Substitutions in a nanobody against a bacterial DinB-like domain-containing protein

The starting design is a 121-residue nanobody that sits across helices and loops of a bacterial DinB-like domain-containing protein, using all three CDRs and part of its framework. All structures and binding effects here are computed, and none has been tested experimentally.

Target: MQSIDLIRDNLKKSRDRVLARVEEMREHCTVFPTPKGGSHTLWVLGHLAYIEALVVRQFMMGEPNPLAEWEEVFDGADVSGDISRFPPFEQVLAKCREVRESTVRLLDSLSEDALDRPSAKIPAGFEDTFGTYRLCLQYVADHWYMHRGQLADARRAAGLERIWL

Starting nanobody: EVQLVESGGRLVRTGGSLRLSCAASGDTFSIEKSGWFRQAPGKEREVVAEISVLMQSTWHADFVKGRFTISRDNAKNTVYLQMNSLKPEDTAVYYCAAKLASSSGRQYTHWGQGTQVTVSS

Structure prediction before any mutation:
């Protein structure tokens, strides 16, 4: 198995596993994970799409971030505040799918050797995280998994476990 | 493990300036945000400023807007707080904190030991 096949599989598995939890929360997507607020499911979905576009299109490929307008809402410091600033769940989900389709098309155009190419435009000091195509693509898969705890807490806060038990 | 070490706190005069530093070491890969907090004697700890790691998006509390600026040097894994136009009410212990991407809520999970800032009349 080539490294590119493993990376493709990791990207698919991390997204599919996490996205299943997000879609279960469709009707509860703004329920906060804690009594004091935090990152609700709708924020997590948009954040995952935003970071994937940022890392793959901007850091790795040197292109303008296609979701640059989302920075304030989906990379902002305080998501517990103004829910009215968030697009509807279905809009965010559609954009997330669009970003992943773009990532997959790019990956299908790459050779195994391309994984070691230097990334085009990374923030200084992030060479160990984003310095190559391999590192960027690995980060995206890892980043999807990093948010599982927040989603589990939001699900618990919405009471879904009690309904199904 | 993530470790945070603050430095730069000292005695300064009213109207003076000071720069605080917070060096992060260990498993810094998972840090999503960093922040500066402060606690004056007899008061609750309060957030002063926050910065996201990847985009360096910043937020500042209203009581410091226009006077304090948070920034980050990614190569050094160091977060700064530039403090200008200091007032006696800025006297506090200043803490650096990090929030990991895996943490729920707004909880900062890692904290430094603090650095004392004293603003004299």
């Amino acid at each position: 198995m080539q490294s590119i096949d493993l990376i493709r599989d990791n990207l698919k598995k991390s997204r599919d596993r996490v996205l299943a939890r997000v879609e279960e929360m469709r009707e509860h997507c703004t329920v906060f994970p804690t009594p004091k607020g935090g990152s609700h499911t709708l924020w997590v979905l948009g954040h995952l799409a935003y970071i994937e576009a940022l890392v793959v299109r901007q850091f790795m490929m040197g292109e303008p971030n296609p979701l640059a307008e989302w920075e304030e809402v989906f990379d902002g410091a305080d998501v517990s505040g103004d829910i009215s600033r968030f697009p509807p769940f279905e809009q965010v989900l559609a954009k997330c799918r669009e970003v992943r389709e773009s990532t997959v098309r790019l990956l299908d155009s790459l050779s195994e050797d391309a994984l070691d190419r230097p990334s085009a435009k990374i923030p200084a000091g992030f060479e160990d995280t984003f310095g190559t195509y391999r590192l960027c693509l690995q980060y995206v898969a890892d980043h999807w998994y990093m948010h599982r705890g927040q989603l589990a807490d939001a699900r618990r806060a919405a009471g879904l476990e009690r309904i199904w038990l | 493990e993530v470790q945070l070490v603050e430095s730069g706190g000292r005695l300064v005069r009213t109207g003076g300036s000071l720069r605080l530093s917070c060096a992060a070491s260990g498993d810094t890969f998972s840090i999503e945000k960093s922040g500066w907090f402060r606690q004056a004697p007899g008061k609750e700890r309060e957030v002063v400023a926050e910065i996201s790691v990847l985009m360096q998006s910043t937020w500042h509390a209203d009581f410091v807007k226009g006077r304090f600026t948070i920034s980050r040097d990614n190569a050094k894994n160091t977060v700064y707080l530039q403090m200008n136009s200091l007032k006696p009410e800025d006297t506090a212990v200043y803490y650096c904190a990090a929030k990991l991407a895996s943490s729920s809520g707004r909880q900062y999970t890692h904290w430094g030991q603090g650095t004392q800032v004293t603003v004299s009349s």

Numbering is sequential along each chain, with no antibody scheme applied. In CDR1, Phe29 rests against target Thr129, Tyr139 and Met146, while Lys33 hydrogen-bonds to the backbone of target Ala77. CDR2 places Leu54 against target Ile51, Phe126 and Phe130. In CDR3, Ser103 and Ser104 hydrogen-bond to target Gln150 and Asp153, respectively. Each mutant is built on and compared with the best design so far, called the reference.

The binder bearing Gly105→Ala in CDR3 is predicted to engage the target about as tightly as the reference does. Glycine only skims the target loop around Gly38, and alanine does likewise, so the added methyl appears to find little to hold. The starting design stays.

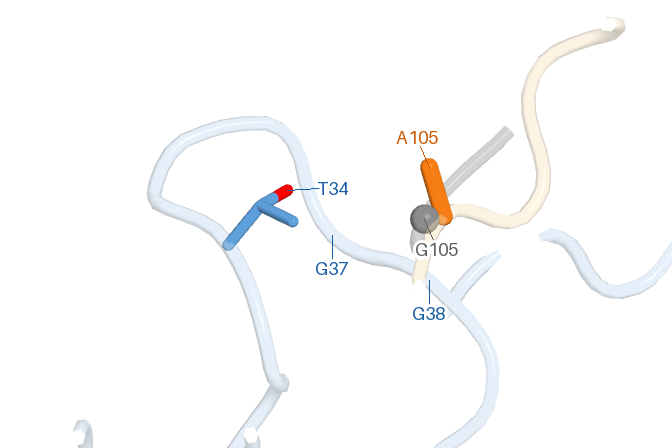
Gly105→Ala near target Thr34, Gly37 and Gly38, with the old residue gray, the new one orange and target residues blue. Only one of the repeated predictions is pictured each time, with dashes for its possible hydrogen bonds; some don't hold up in repeat predictions, and the text doesn't count them.

The modelled interface after Met55→Thr in CDR2, with Ser102→Thr and Gly105→Ala in CDR3, is plausibly more stable. Met55 lies against target Leu54 and Glu71, whereas threonine meets target Tyr50 and Glu71 and hydrogen-bonds to Glu71 and Asp75. Both CDR3 positions remain peripheral. A hydroxyl probably suits those carboxylates, though the three substitutions share the credit. All are carried forward.

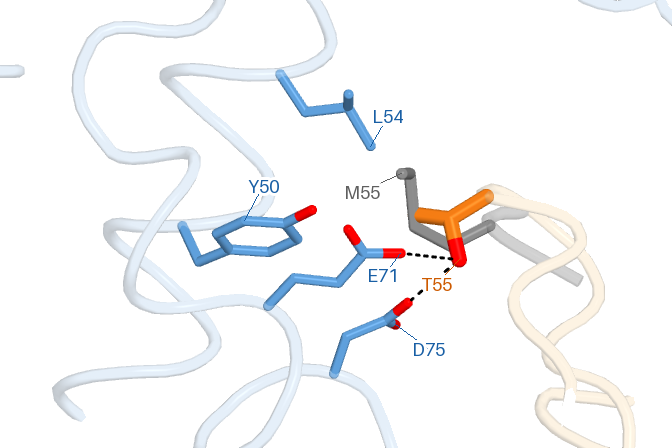
Met55→Thr with target Tyr50, Leu54, Glu71 and Asp75.

It seems that Gln107→Ser in CDR3 is inconsequential for predicted binding. Glutamine only brushes target Lys36 and serine has no lasting contact, so there is presumably little to lose. Gln107 stays.

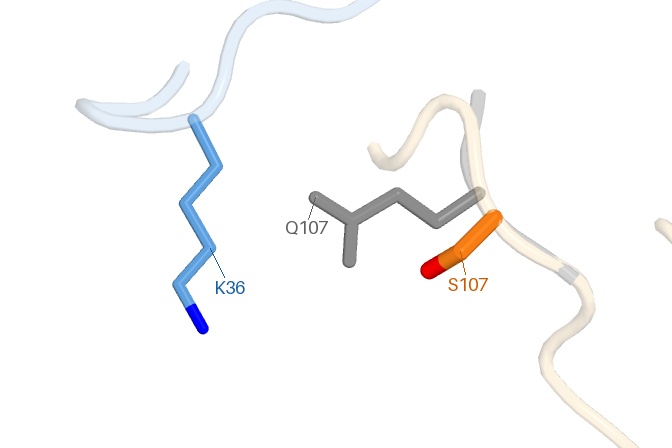
Gln107→Ser beside target Lys36.

Compared with the reference, the binder carrying Glu32→Leu in CDR1 shows essentially no change in computed affinity. Leucine settles against target Trp43 and Gly76, which glutamate only grazes, but binder Lys33 loses a hydrogen bond to the Gly76 backbone. The effects may cancel, and Glu32 stays.

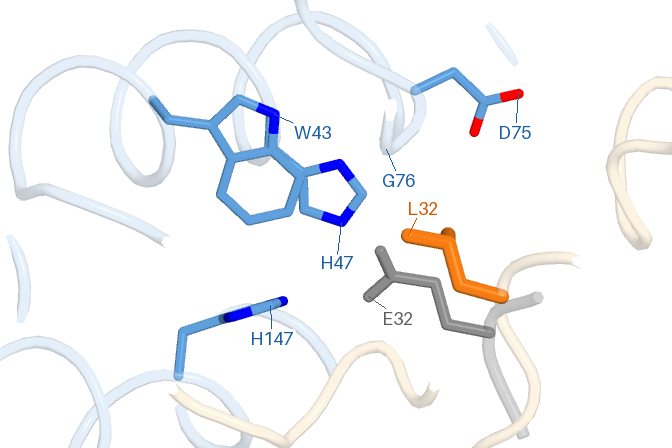
Glu32→Leu among target Trp43, His47, Asp75, Gly76 and His147.

The CDR3 mutant Ser103→Gly is predicted to be a weaker binder. Serine's backbone hydrogen bond to target Gln150 disappears, as does the packing of binder Ser104 against target Asp153. Glycine could make the same backbone bond, so extra loop flexibility is a likely cause. Ser103 is retained.

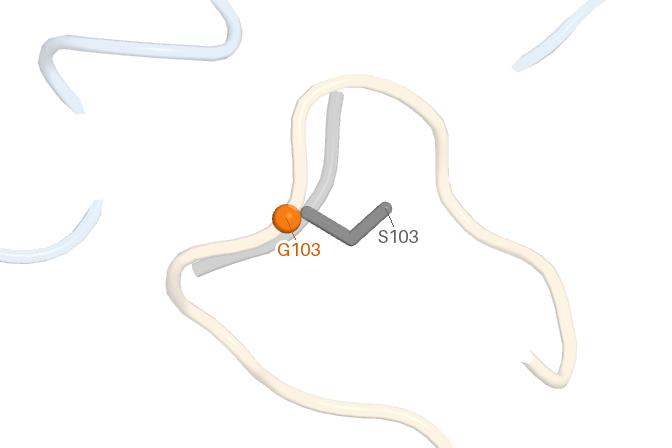
Ser103→Gly in the binder.

The binder bearing Thr55→Ser in CDR2 is expected to engage the target more tightly than the reference does. Serine gives up contact with target Tyr50 but keeps the hydrogen bonds to Glu71 and Asp75. Nearby, binder Ser52 gains a bond to the target Asp75 backbone, and binder Leu54 reaches target Tyr139. Removing the methyl may let the loop seat better. This becomes the reference.

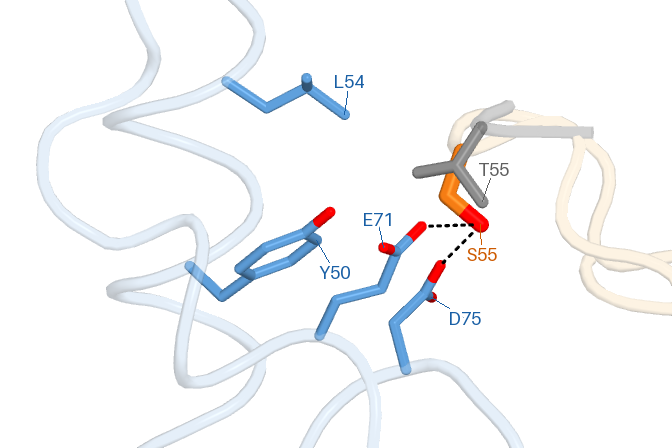
Thr55→Ser with target Tyr50, Leu54, Glu71 and Asp75.

After Lys99→Thr in CDR3, the modelled interface is plausibly as stable as before. Lysine makes only glancing contact with target Ser39 and Gln150, and threonine has no steady partner, suggesting little direct contribution from either. Lys99 stays.

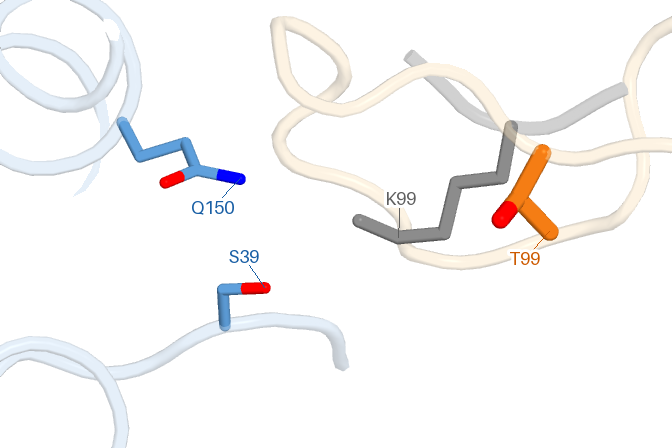
Lys99→Thr near target Ser39 and Gln150.

Placing Ser52→Asp and Ser55→Arg in CDR2 together with Ala101→Ser in CDR3 seems strongly unfavorable to predicted binding. In the reference, the two serines hydrogen-bond to the target's Glu71 and Asp75 patch, and Ala101 contacts target Met146 and His147. The mutant cannot be placed reliably, so its contacts offer no explanation. Aspartate might be repelled by target Asp75 and arginine might be too bulky, but neither effect is isolated. None is kept.

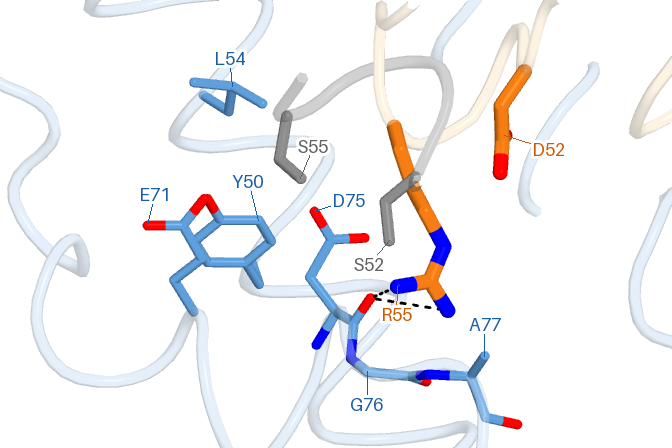
Ser55→Arg and Ser52→Asp with target Tyr50, Leu54, Glu71 and Asp75 to Ala77.

Relative to the reference, Gln56→Leu in CDR2 brings a predicted loss of affinity. Glutamine lies against target Pro123, while leucine finds no lasting contact, perhaps because its branched side chain lacks the reach. Gln56 remains.

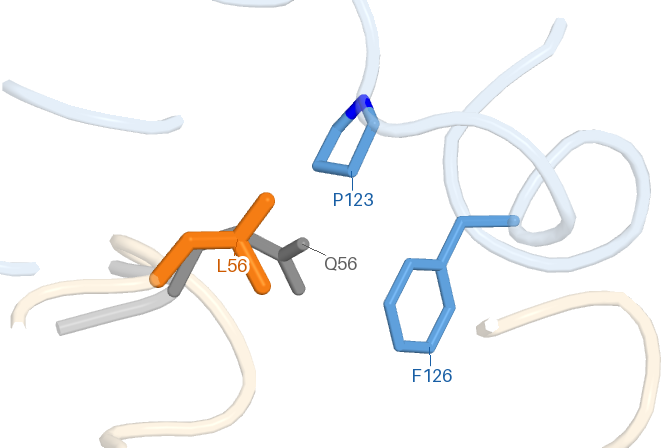
Gln56→Leu near target Pro123 and Phe126.

The CDR2 mutant Ser52→Ile is computed to be a much stronger binder. It trades serine's hydrogen bond to the target Asp75 backbone for packing against Asp75 and Ala77. Binder Ser55 also packs against target Asp75 now, and binder Arg106 bonds to target Ser80. Covering this loop with a larger nonpolar side chain apparently outweighs the lost bond and some losses elsewhere. Ile52 joins the reference.

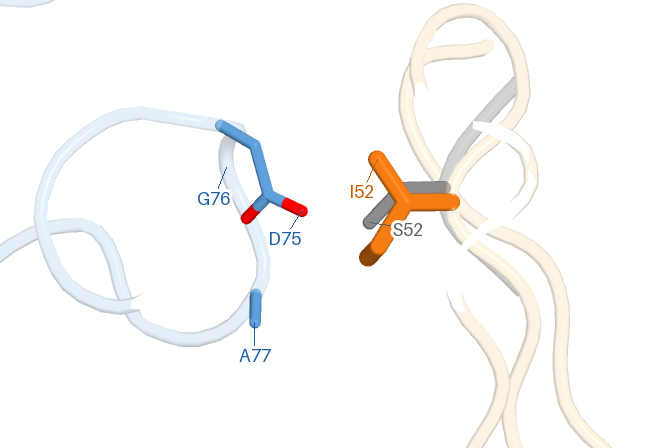
Ser52→Ile beside target Asp75, Gly76 and Ala77.

The binder bearing Glu32→Tyr in CDR1 is predicted to engage the target far less tightly. Glutamate now rests on target Gly76, which tyrosine scarcely meets. Binder Lys33 and Ile52 both lose their hold on target Ala77, suggesting that the ring disturbs its neighbors' fit. Glu32 stays.

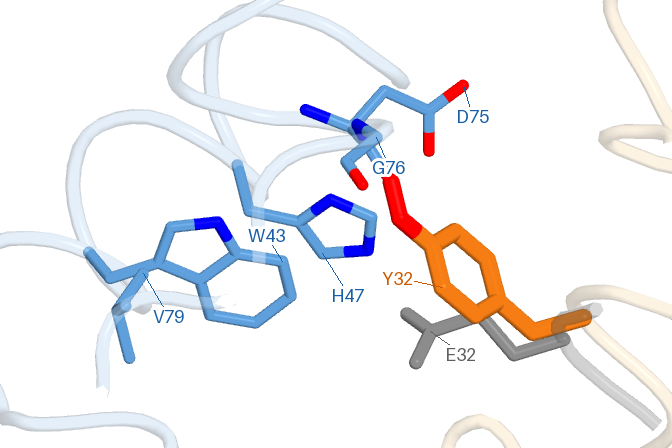
Glu32→Tyr among target Trp43, His47, Asp75, Gly76 and Val79.

The modelled interface after Ile52→Ala in CDR2 is plausibly much less stable. Alanine still meets target Asp75 but no longer Ala77, and the hydrogen bonds from binder Lys33 and Arg106 to target Ala77 and Ser80 disappear. Taken with serine, this suggests that the position needs bulk. Ile52 is retained.

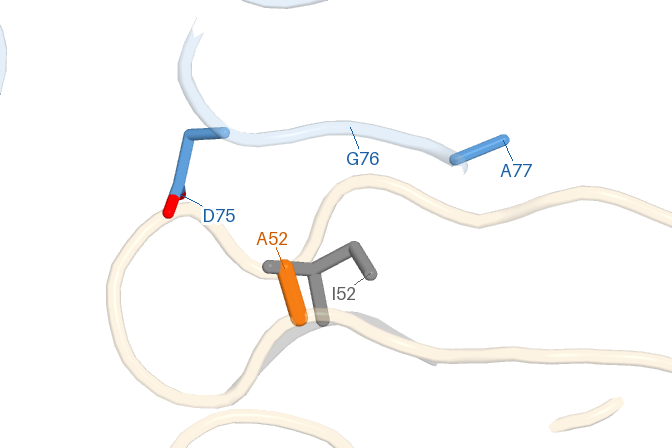
Ile52→Ala beside target Asp75, Gly76 and Ala77.

It seems that Leu54→Lys in CDR2 is highly unfavorable to predicted binding. Leucine occupies a hydrophobic patch formed by target Ile51, Phe130 and Tyr139. The mutant yields no dependable bound structure, so the cost of burying a charge there is only a likely explanation. The leucine stays.

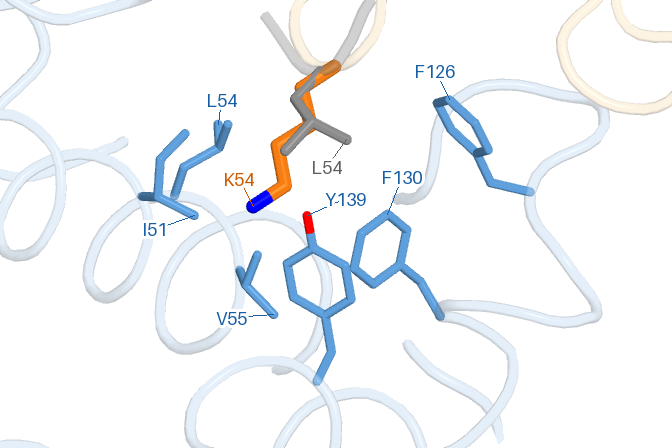
Leu54→Lys laid onto the reference pose, with target Ile51, Leu54, Val55, Phe126, Phe130 and Tyr139.

Compared with the reference, the binder carrying Ser104→His in CDR3 shows a large loss of computed affinity. Serine fits against target Pro33, hydrogen-bonds to target Asp153 and pairs backbone to backbone with target Ser39. Histidine keeps the Asp153 bond and adds one to target Gly149, but leaves Pro33 and Ser39. Its ring may displace the loop, and it is not kept.

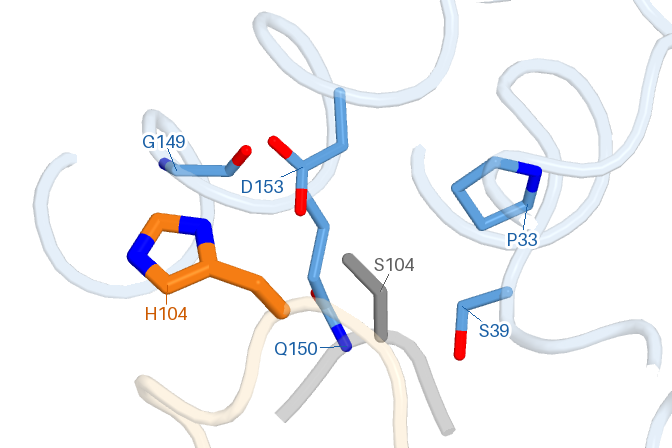
Ser104→His with target Pro33, Ser39, Gly149, Gln150 and Asp153.

The CDR3 mutant Lys99→Tyr is expected to be a far weaker binder. Lysine only grazes target Val79, whereas tyrosine hydrogen-bonds to the target Gly76 backbone. However, binder Ile52 leaves target Ala77, and binder Arg106 loses its salt bridge to target Asp78. Accommodating the ring probably costs more than the new contacts return, so Lys99 stays.

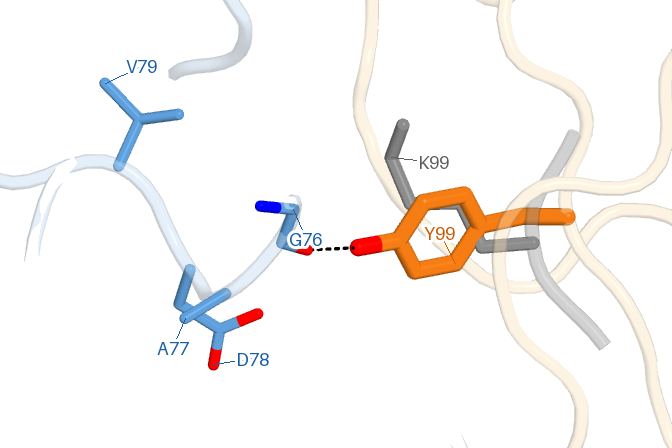
Lys99→Tyr beside target Gly76, Ala77, Asp78 and Val79.

The binder bearing Phe29→Val in CDR1, with Ser104→Asn and Arg106→Gln in CDR3, is predicted to engage the target much less tightly. Valine hardly reaches target Met146, where phenylalanine packs. Asparagine holds target Asp153 but loses Pro33 and Ser39. Glutamine finds other contacts, including a hydrogen bond to target Ser39, but lacks arginine's salt bridge to Asp78 and bond to Ser80. Any of these losses could matter, and all three substitutions are dropped.

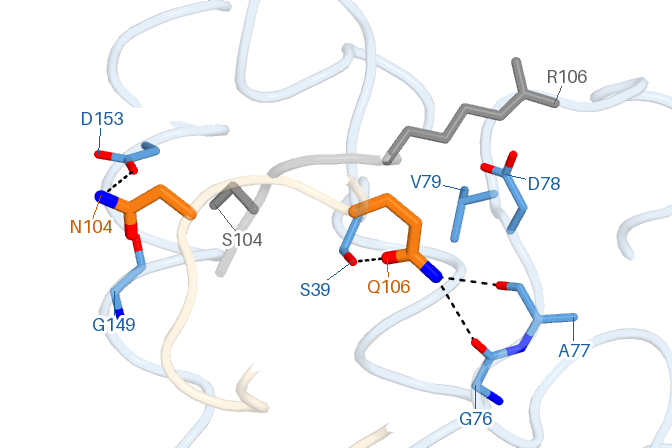
Ser104→Asn and Arg106→Gln with target Ser39, Gly76 to Val79, Gly149 and Asp153.

After Lys33→Gln in CDR1, the modelled interface is plausibly far less stable. Lysine's hydrogen bond to the target Ala77 backbone gives way to a faint contact with Gly76, and binder Ile52 and Ser55 lose packing too. Lysine's length and charge probably suit this acidic loop. Lys33 remains.

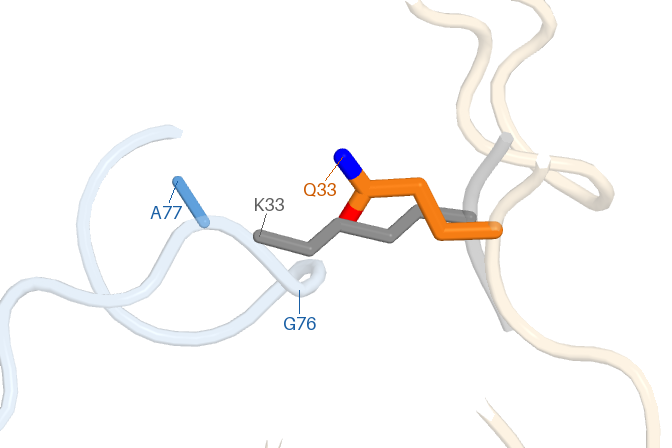
Lys33→Gln near target Gly76 and Ala77.

Placed in the reference, Lys99→Met in CDR3 seems unfavorable to predicted binding. Lysine merely brushes target Val79 and methionine has no steady partner, so direct contacts explain little. The effect may be indirect, since binder Lys33 and Ile52 both release target Ala77. Lys99 is kept.

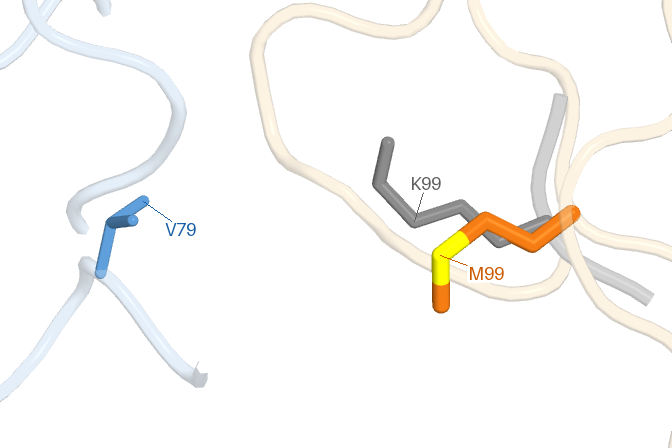
Lys99→Met near target Val79.

The best design overall carries Ser52→Ile, Met55→Ser, Ser102→Thr and Gly105→Ala. It is predicted to bind far better than the starting nanobody, and its interface is modelled with confidence.

Final nanobody: EVQLVESGGRLVRTGGSLRLSCAASGDTFSIEKSGWFRQAPGKEREVVAEIIVLSQSTWHADFVKGRFTISRDNAKNTVYLQMNSLKPEDTAVYYCAAKLATSSARQYTHWGQGTQVTVSS

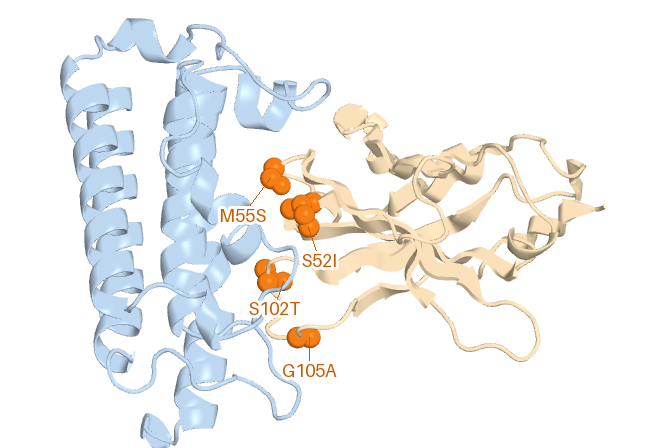
The final complex, with the target pale blue, the binder pale orange and side chains that differ from the start as orange spheres.

The predictions favor a binder that fits closely along the target loop from Asp75 to Ser80. That means nonpolar bulk at binder position 52, lysine at 33 to reach the loop's backbone, and a small hydroxyl side chain at 55 beside target Glu71 and Asp75. They also favor binder Leu54 on the hydrophobic patch, Gln56 against target Pro123, and serines at 103 and 104 facing target Gln150 and Asp153. Binder Phe29 and Arg106 look worth keeping, although neither is tested alone, while positions 105 and 107 tolerate the small residues tried.

On the binder, the predictions argue against lysine at 54, glycine at 103, a small residue at 52, methionine at 99, and rings at 32, 99 or 104. A new hydrogen bond is not enough to improve predicted binding when neighboring residues lose their grip on the target.